# Substitutions in a nanobody against a (2Fe-2S)-binding protein

A phenylalanine in a surface loop was the most distinctive residue of this site, offering a binder a flat aromatic face. It belonged to the target, a (2Fe-2S)-binding protein from Gracilibacteria bacterium, and the binder was a 119-residue nanobody. All structures and binding outcomes here were computed, not measured.

Target sequence: MTQLRIENNKGELIKEVPIDVGRVLLSQLESHDIEIPNACRTGMCAACMCKIVSGSEHVIKNLRGEPAFPLGEDEVMTCIAGVKETDETIVLQTLYE

Starting nanobody: QVKLEESGGGLVQAGRSLRLSCAASEHPSRNLIDGWFRQAPGKERESVAVIIYAIDRISYADSVKGRFTISRDNAKKTLYLQMNSLKPEDTAVYYCAAIVIDGGAIISWGQGTQVTVSS

Modelled complex:
């Protein structure tokens, strides 16, 4: 089963969860009791930003809105981004401990 | 809880400058983001400029890049927005915000200060 792997900012595993292509990343993670900092939930403030360690080609950075400012290639605002169907594990890291 | 109060708004002619200030009531222990946001009549609130502390980066909306500068004076607990070359489309209520960790992430908003740019 294809997994979404979440690591802390030191690369340590927090959890692996099944990918849900129909939901923004933040909501998927919250449904599995994974807490990502967030505030605006609209791509406005960047509190929900994560780093993409691998699988960036399978990430939709604008599923539910546009980032308010440019992001790096390996950056994603989890409140507005989602994932495509894929056979590969997607790896995200939190920016905060 | 941190309380934020904006000041420095007003009516100015296009091409002029304003400097907004945002005074904080206390120094937050885990500050994720400080930022300026704005809301024009009939529009949704939008980002103007943010300081993203985790990656030590300042980001601006494309519409203000090169004209506006965000800065912070930690000793005064004050966030600033220097607004140069103002345009009528900059007319909005400007809000400062701080996003901090307190159990979970909490956003604190100021009450807003009106900026009106006349042509």
């Amino acid at each position: 089963m294809t997994q979404l792997r979440i690591e802390n900012n030191k690369g340590e595993l927090i959890k692996e969860v099944p990918i849900d292509v129909g939901r923004v990343l933040l909501s998927q993670l919250e449904s599995h009791d994974i807490e990502i900092p967030n505030a605006c939930r609209t791509g406005m403030c960047a509190a929900c930003m994560c780093k993409i360690v691998s699988g960036s080609e399978h990430v939709i950075k604008n599923l539910r809105g546009e980032p308010a400012f440019p992001l790096g290639e390996d950056e994603v605002m989890t409140c507005i981004a989602g994932v495509k169907e894929t056979d590969e594990t997607i790896v995200l890291q939190t920016l905060y401990e | 809880q941190v309380k934020l109060e904006e000041s420095g708004g007003g009516l100015v002619q296009a091409g002029r400058s304003l400097r907004l200030s945002c005074a904080a009531s206390e120094h937050p222990s885990r500050n994720l983001i400080d930022g300026w946001f704005r809301q024009a009549p009939g529009k949704e609130r939008e980002s103007v400029a943010v300081i993203i502390y985790a990656i030590d980066r300042i980001s601006y909306a494309d519409s203000v890049k090169g004209r506006f500068t965000i800065s912070r004076d930690n000793a005064k607990k004050t966030l600033y927005l220097q607004m140069n070359s103002l345009k009528p489309e900059d007319t909005a209520v400007y809000y400062c915000a701080a996003i901090v960790i307190d159990g979970g992430a909490i956003i604190s908003w100021g009450q807003g200060t009106q900026v009106t740019v006349s042509s």

Numbering runs sequentially along each chain rather than by an antibody scheme, and residues are the binder's unless assigned to the target. Initially, CDR2 covered target Phe69, CDR1 and CDR3 met target Pro37 and Ala47, and the framework lay against target Met44. Each candidate was built on and compared with the template, the best design so far.

## Leu32Val + Ile55Trp

Leu32 in CDR1 rested on target Pro37, while Ile55 in CDR2 grazed target Met49, Glu75 and Leu95. For this variant, predicted binding deteriorated sharply, and the template stayed. Val32 met target Tyr96 instead, and Trp55 spread across target Met49, Cys50, Lys51, Glu75 and Leu95. Broader contact need not mean better fit, though either substitution could have been responsible.

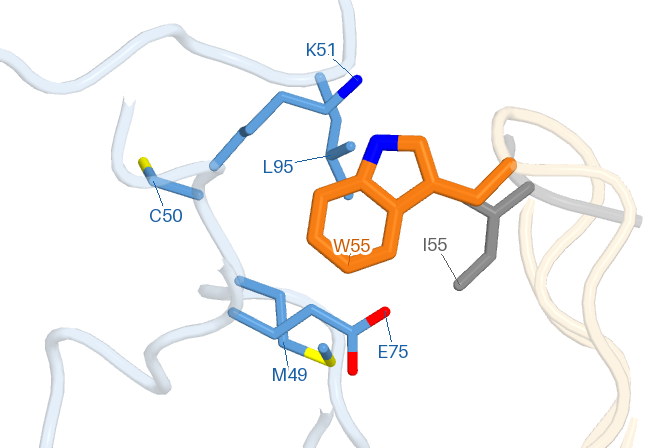
Ile55Trp beside target Met49, Cys50, Lys51, Glu75 and Leu95, with the old side chain gray, the new one orange and target residues blue. Dashes in these pictures mark polar contacts in a single prediction; the text goes by what most predictions agree on, which may be fewer bonds.

## Arg57Met + Ala105Met

Arg57 in CDR2 formed a salt bridge with target Glu75, and Ala105 in CDR3 touched target Pro37. After these substitutions, the nanobody was predicted to bind far more loosely, and both were dropped. No reliable pose emerged. Losing the charge pair or crowding the proline could explain this.

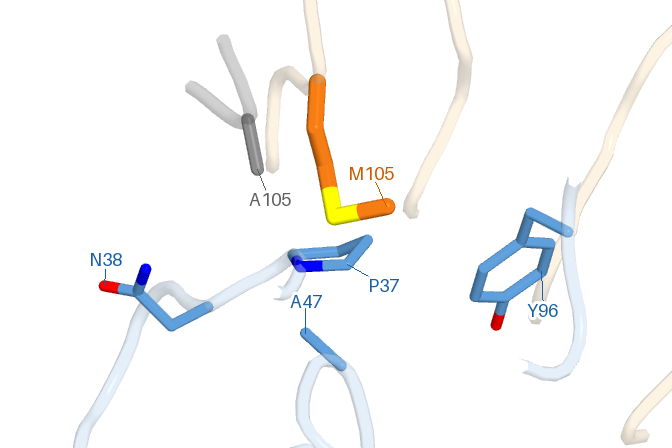
Ala105Met near target Pro37, Asn38, Ala47 and Tyr96.

## Leu32Met + Ala105Leu

Both original residues lay against target Pro37. With this pair, modelled binding weakened, so the template stood. Both replacements kept that contact, and Met32 added packing and a backbone hydrogen bond to target Tyr96. However, Ile101 lost target Pro37 and Ile99 lost target Ala47, suggesting that added bulk displaced CDR3.

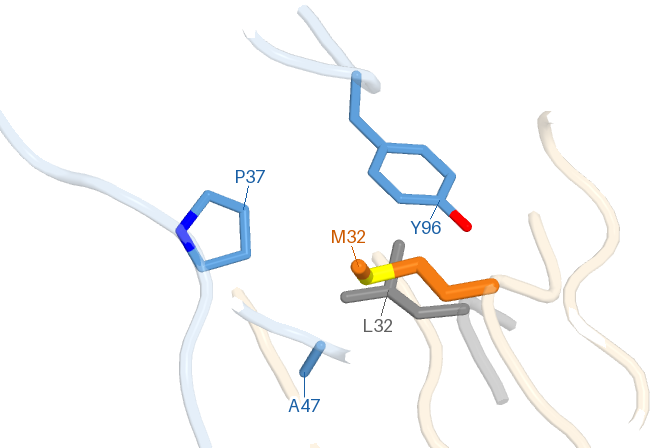
Leu32Met with target Pro37, Ala47 and Tyr96.

## Leu32Arg + Val50Pro

Leu32 contacted target Pro37, and Val50 in CDR2 sat on target Phe69. Once these substitutions were introduced, the predicted interaction strengthened, and the candidate became the template. Pro50 stayed on the ring, while Arg32 found no stable partner. Asn31 and Ile101 gained target Tyr96, and Asn31 hydrogen-bonded to the backbone of target Glu97. This rearrangement may have outweighed contacts lost at target Cys45 and Ala47.

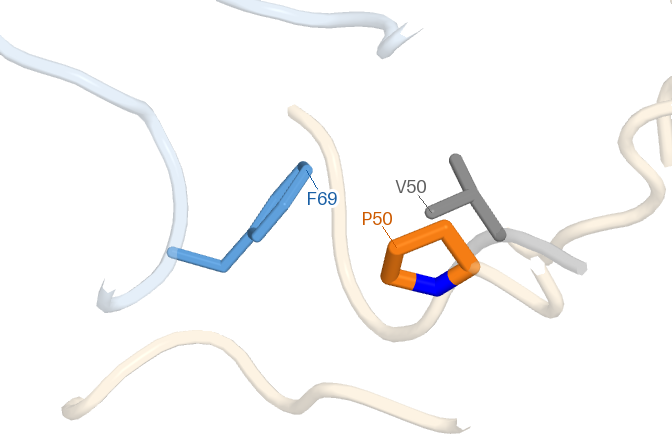
Val50Pro against target Phe69.

## Ile52Trp + Ala105Leu

Ile52 in CDR2 bridged target Ala46 and Phe69, and Ala105 now touched target Asn38. This variant behaved as a severely compromised binder in the prediction and was discarded. It could not be placed with confidence. Both side chains had grown, so crowding at either position was plausible.

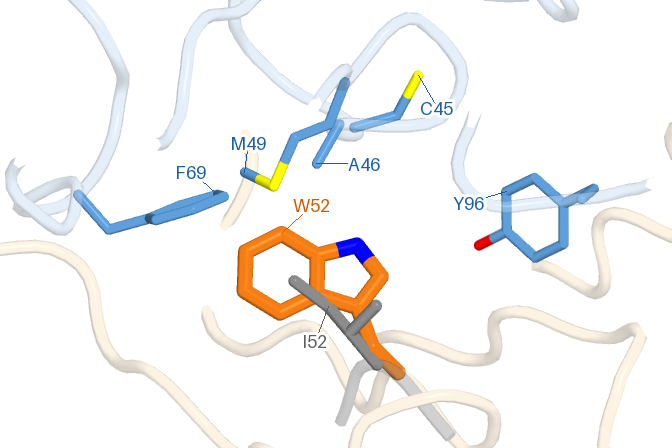
Ile52Trp among target Cys45, Ala46, Met49, Phe69 and Tyr96.

## Asn31Val

Asn31 in CDR1 leaned on target Tyr96 and hydrogen-bonded to the backbone of target Glu97. Following Asn31Val, predicted binding was reduced, and asparagine was kept. Val31 made no lasting contact, although Arg32 reached target Tyr96. Valine lacks a hydrogen-bonding side chain, which probably mattered in this template.

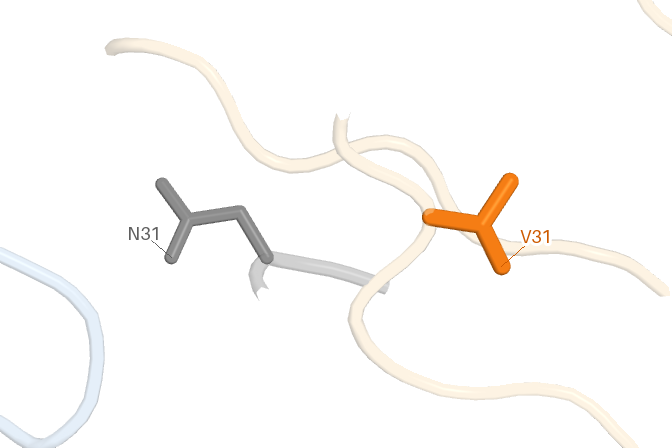
Asn31Val, with the old binder laid onto the new pose and no target residue near enough to draw.

## Pro28Ala + Gly104Lys

Pro28 in CDR1 had no steady partner, and Gly104 in CDR3 only brushed target Pro37. For this variant, binding probably improved according to the model, making it the template. Neither new residue held onto the target. Ile52 gained target Met49, while Asn31 lost its hydrogen bond and packing, and Ile33 lost target Ala47. These contacts did not explain the gain.

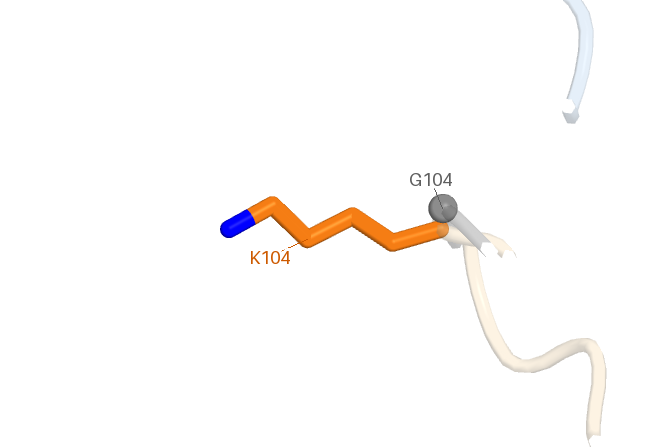
Gly104Lys, with no target residue close enough to show.

## Gly103Lys

Gly103 in CDR3 skimmed target Pro37. After Gly103Lys, the nanobody was expected to bind much as before, and the template was retained. Lysine made equally faint contact, suggesting a position with room to spare.

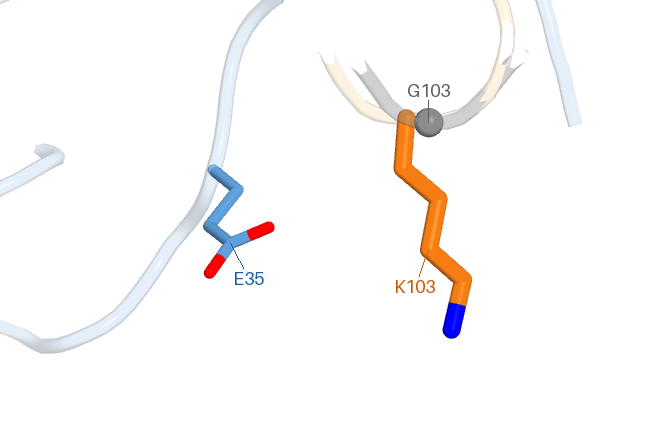
Gly103Lys near target Glu35.

## Pro50Val + Lys104Gly

Pro50 lay on target Phe69, and Lys104 had no regular partner. With both returned to their starting identities, predicted binding held steady, and the template stayed. Val50 still met the ring, and the Gly104 backbone hydrogen-bonded to target Glu35. Unless their effects cancelled, neither proline nor lysine was essential to the earlier gains.

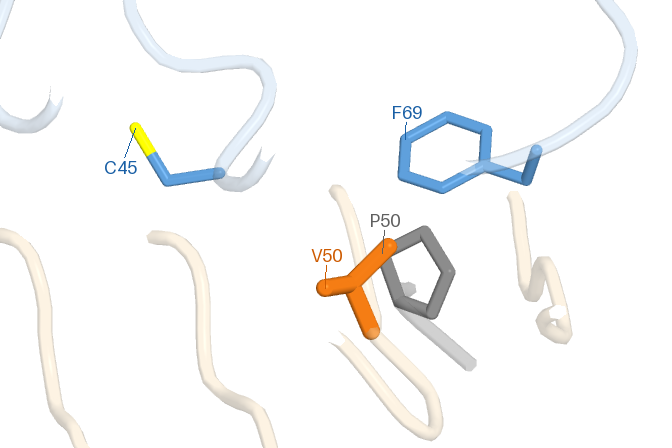
Pro50Val beside target Cys45 and Phe69.

## Ser59Asn + Ile101Pro

Ser59 in CDR2 touched target Phe69, and Ile101 in CDR3 spanned target Pro37 and Tyr96. Once this pair was introduced, the modelled interaction persisted essentially unaltered, and neither was adopted. Asn59 kept the ring, and Pro101 kept both partners and added target Ala47. Gains in CDR1 may have balanced Ala105 leaving target Pro37 and Asn38.

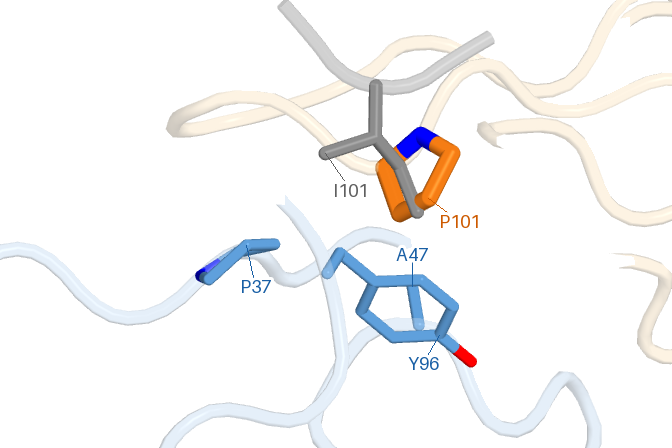
Ile101Pro with target Pro37, Ala47 and Tyr96.

## Ile33Val + Ile52Asn

Ile33 in CDR1 and Ile52 both pressed on target Ala46, with Ile52 also reaching target Met49. This variant was modelled as a badly compromised binder and set aside. Val33 only grazed the surface, and Asn52 traded its packing for a hydrogen bond to target Tyr96. A polar bond seemed poor compensation for uncovering a nonpolar patch.

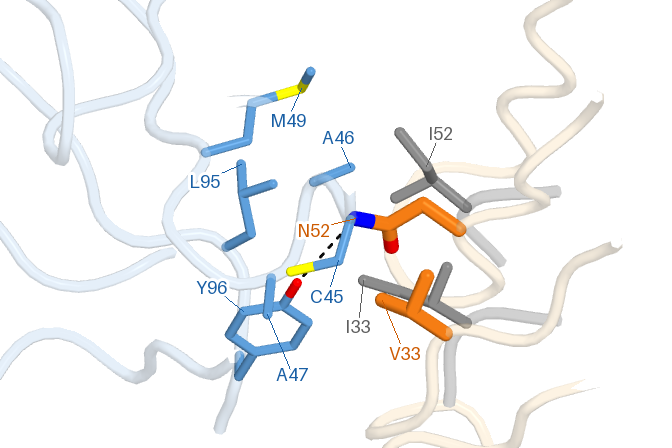
Ile52Asn + Ile33Val around target Cys45, Ala46, Ala47, Met49, Leu95 and Tyr96.

## Asn31Leu + Ile101Leu

Asn31 now scarcely reached target Tyr96, while Ile101 lay against target Pro37 and Tyr96. Following these substitutions, predicted binding was greatly reduced, and the template stood. Leu31 made no steady contact, and Leu101 kept the same partners. Leucine's different branching or the missing amide might have mattered, but the contacts left the cause open.

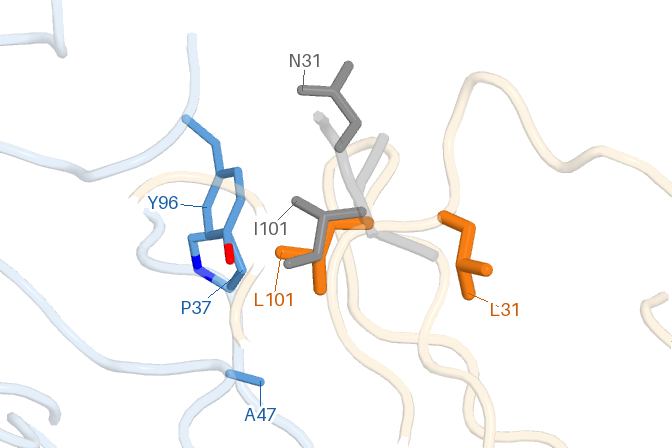
Ile101Leu + Asn31Leu near target Pro37, Ala47 and Tyr96.

## Ile33Met

Ile33 rested on target Ala46. For the Ile33Met variant, computed binding deteriorated steeply, so isoleucine stayed. Met33 barely reached target Cys45, and Ile52, Ile55 and Ala105 lost target Met49, Leu95 and Asn38, respectively. A flexible, unbranched chain apparently could not replace isoleucine's shape and unsettled the surrounding fit.

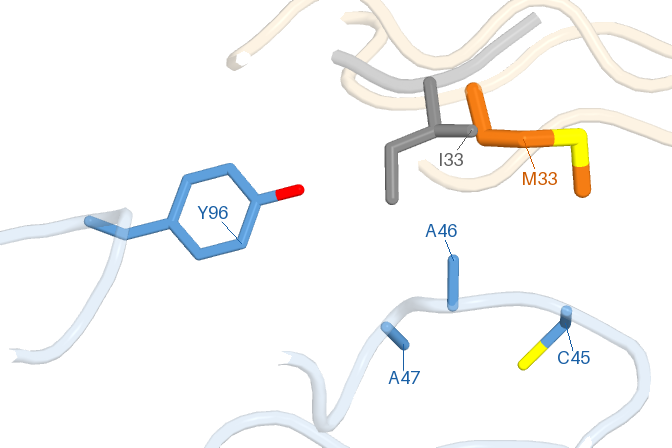
Ile33Met beside target Cys45, Ala46, Ala47 and Tyr96.

## Ile101Gln

Ile101 covered target Pro37 and Tyr96. After Ile101Gln, the nanobody was predicted to bind much more loosely, and the substitution was rejected. Glutamine touched both residues and also target Ala47, much as proline had. The likely difference was a polar amide pressed against largely nonpolar surfaces.

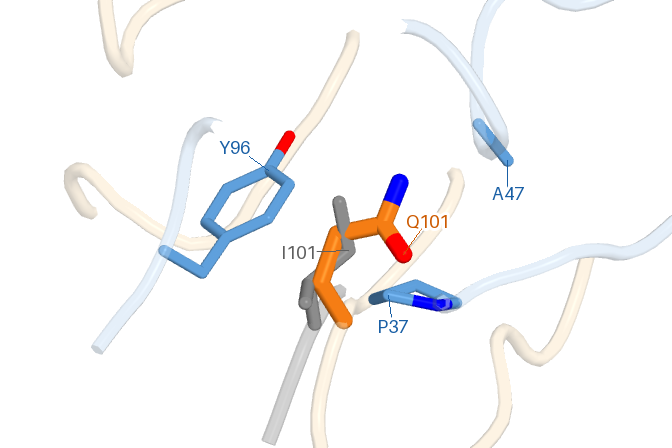
Ile101Gln with target Pro37, Ala47 and Tyr96.

## Ser59Leu

Ser59 offered target Phe69 a small polar side chain. With Ser59Leu, predicted binding improved, and this candidate became the template. Leu59 lay on the ring, framework Ser47 joined it there, and Ile33 regained target Ala47. Leucine probably covered the aromatic face better than serine or asparagine could.

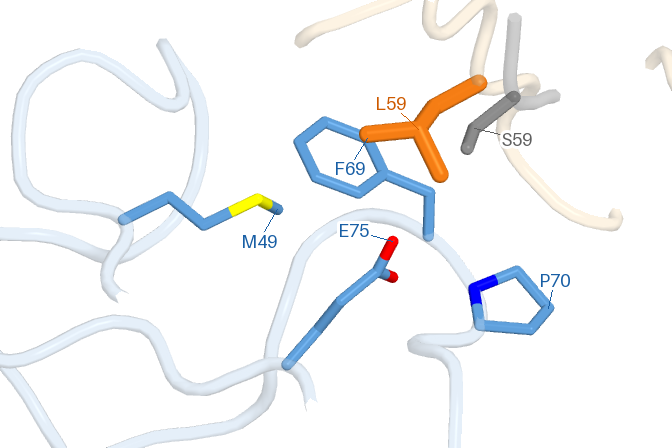
Ser59Leu near target Met49, Phe69, Pro70 and Glu75.

## Ile55Val

Ile55 contacted target Leu95. Once Ile55Val was introduced, the predicted interaction remained about the same, and the template was kept. Valine preserved the contact, so isoleucine's extra carbon seemed dispensable.

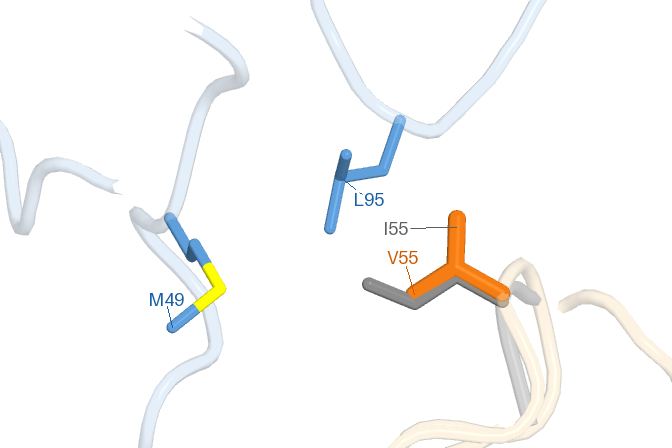
Ile55Val beside target Met49 and Leu95.

## Ile52Leu + Leu59Phe

Ile52 met target Ala46 and Met49, and Leu59 covered target Phe69. This variant behaved, in the model, as a binder equivalent to the template and did not replace it. Leu52 kept both partners, while Phe59 held the ring and extended to target Met49 and Glu75. Both positions apparently accepted another hydrophobic residue.

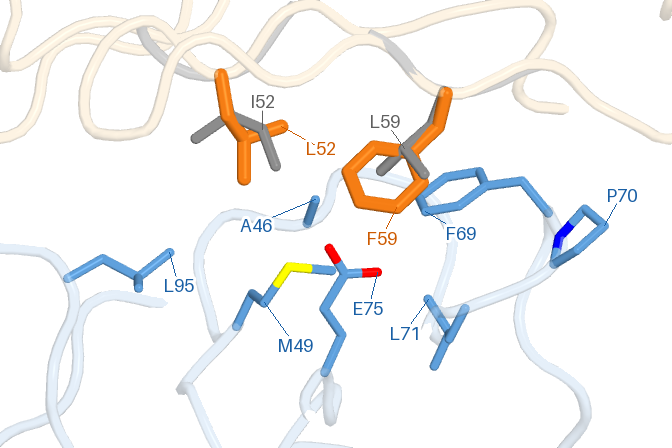
Leu59Phe + Ile52Leu among target Ala46, Met49, Phe69, Pro70, Leu71, Glu75 and Leu95.

## Pro50Ile

Pro50 sat against target Phe69. Following Pro50Ile, predicted binding was practically unaltered, and proline stayed. Isoleucine met the same ring, as valine had, suggesting that nonpolar character mattered more than exact shape.

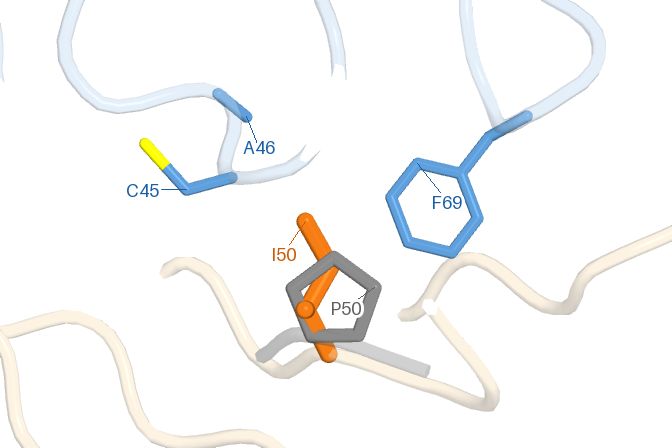
Pro50Ile with target Cys45, Ala46 and Phe69.

## The final design

The best design was the Ser59Leu candidate, carrying Pro28Ala + Leu32Arg + Val50Pro + Ser59Leu + Gly104Lys. It was predicted to bind far better than the starting nanobody, with a confidently modelled interface.

Final sequence: QVKLEESGGGLVQAGRSLRLSCAASEHASRNRIDGWFRQAPGKERESVAPIIYAIDRILYADSVKGRFTISRDNAKKTLYLQMNSLKPEDTAVYYCAAIVIDGKAIISWGQGTQVTVSS

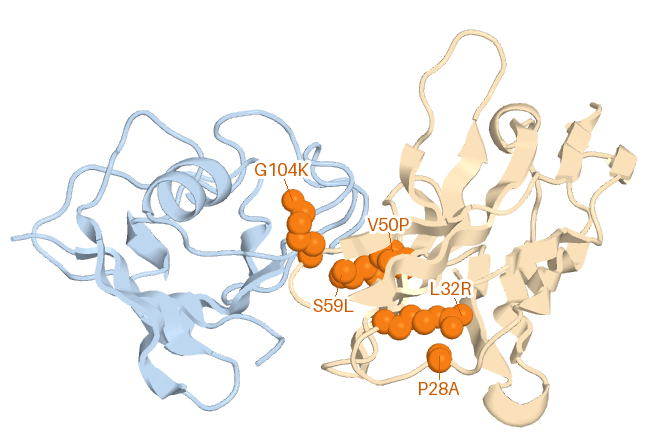
The whole final complex, with the target pale blue, the binder pale orange and side chains differing from the start as orange spheres.

## What this target wants from a binder

The predictions favored well-fitted hydrophobic cover. Over target Phe69, they favored leucine or phenylalanine at binder position 59 and accepted proline, valine or isoleucine at 50. Near target Ala46, Ala47 and Met49, they favored isoleucine at 33 and isoleucine or leucine at 52. Against target Pro37 and Tyr96, isoleucine suited position 101, with proline tolerated in a paired change. Isoleucine or valine at 55 served for target Leu95.

The final design also kept the salt bridge from Arg57 to target Glu75 and the contacts of framework Phe37 and Ser47 with target Met44, though none was tested alone. Its Ala28, Arg32 and Lys104 made no steady contacts and arrived in pairs, so their individual value remained unknown.

The clearest substitutions to avoid were methionine at 33, glutamine at 101 and, in the template tested, valine at 31. Predicted binding also fell with valine at 33, leucine at 31 or 101, tryptophan at 52 or 55, asparagine at 52, methionine at 57 and larger residues at 105, but each came with another substitution and could not be blamed alone.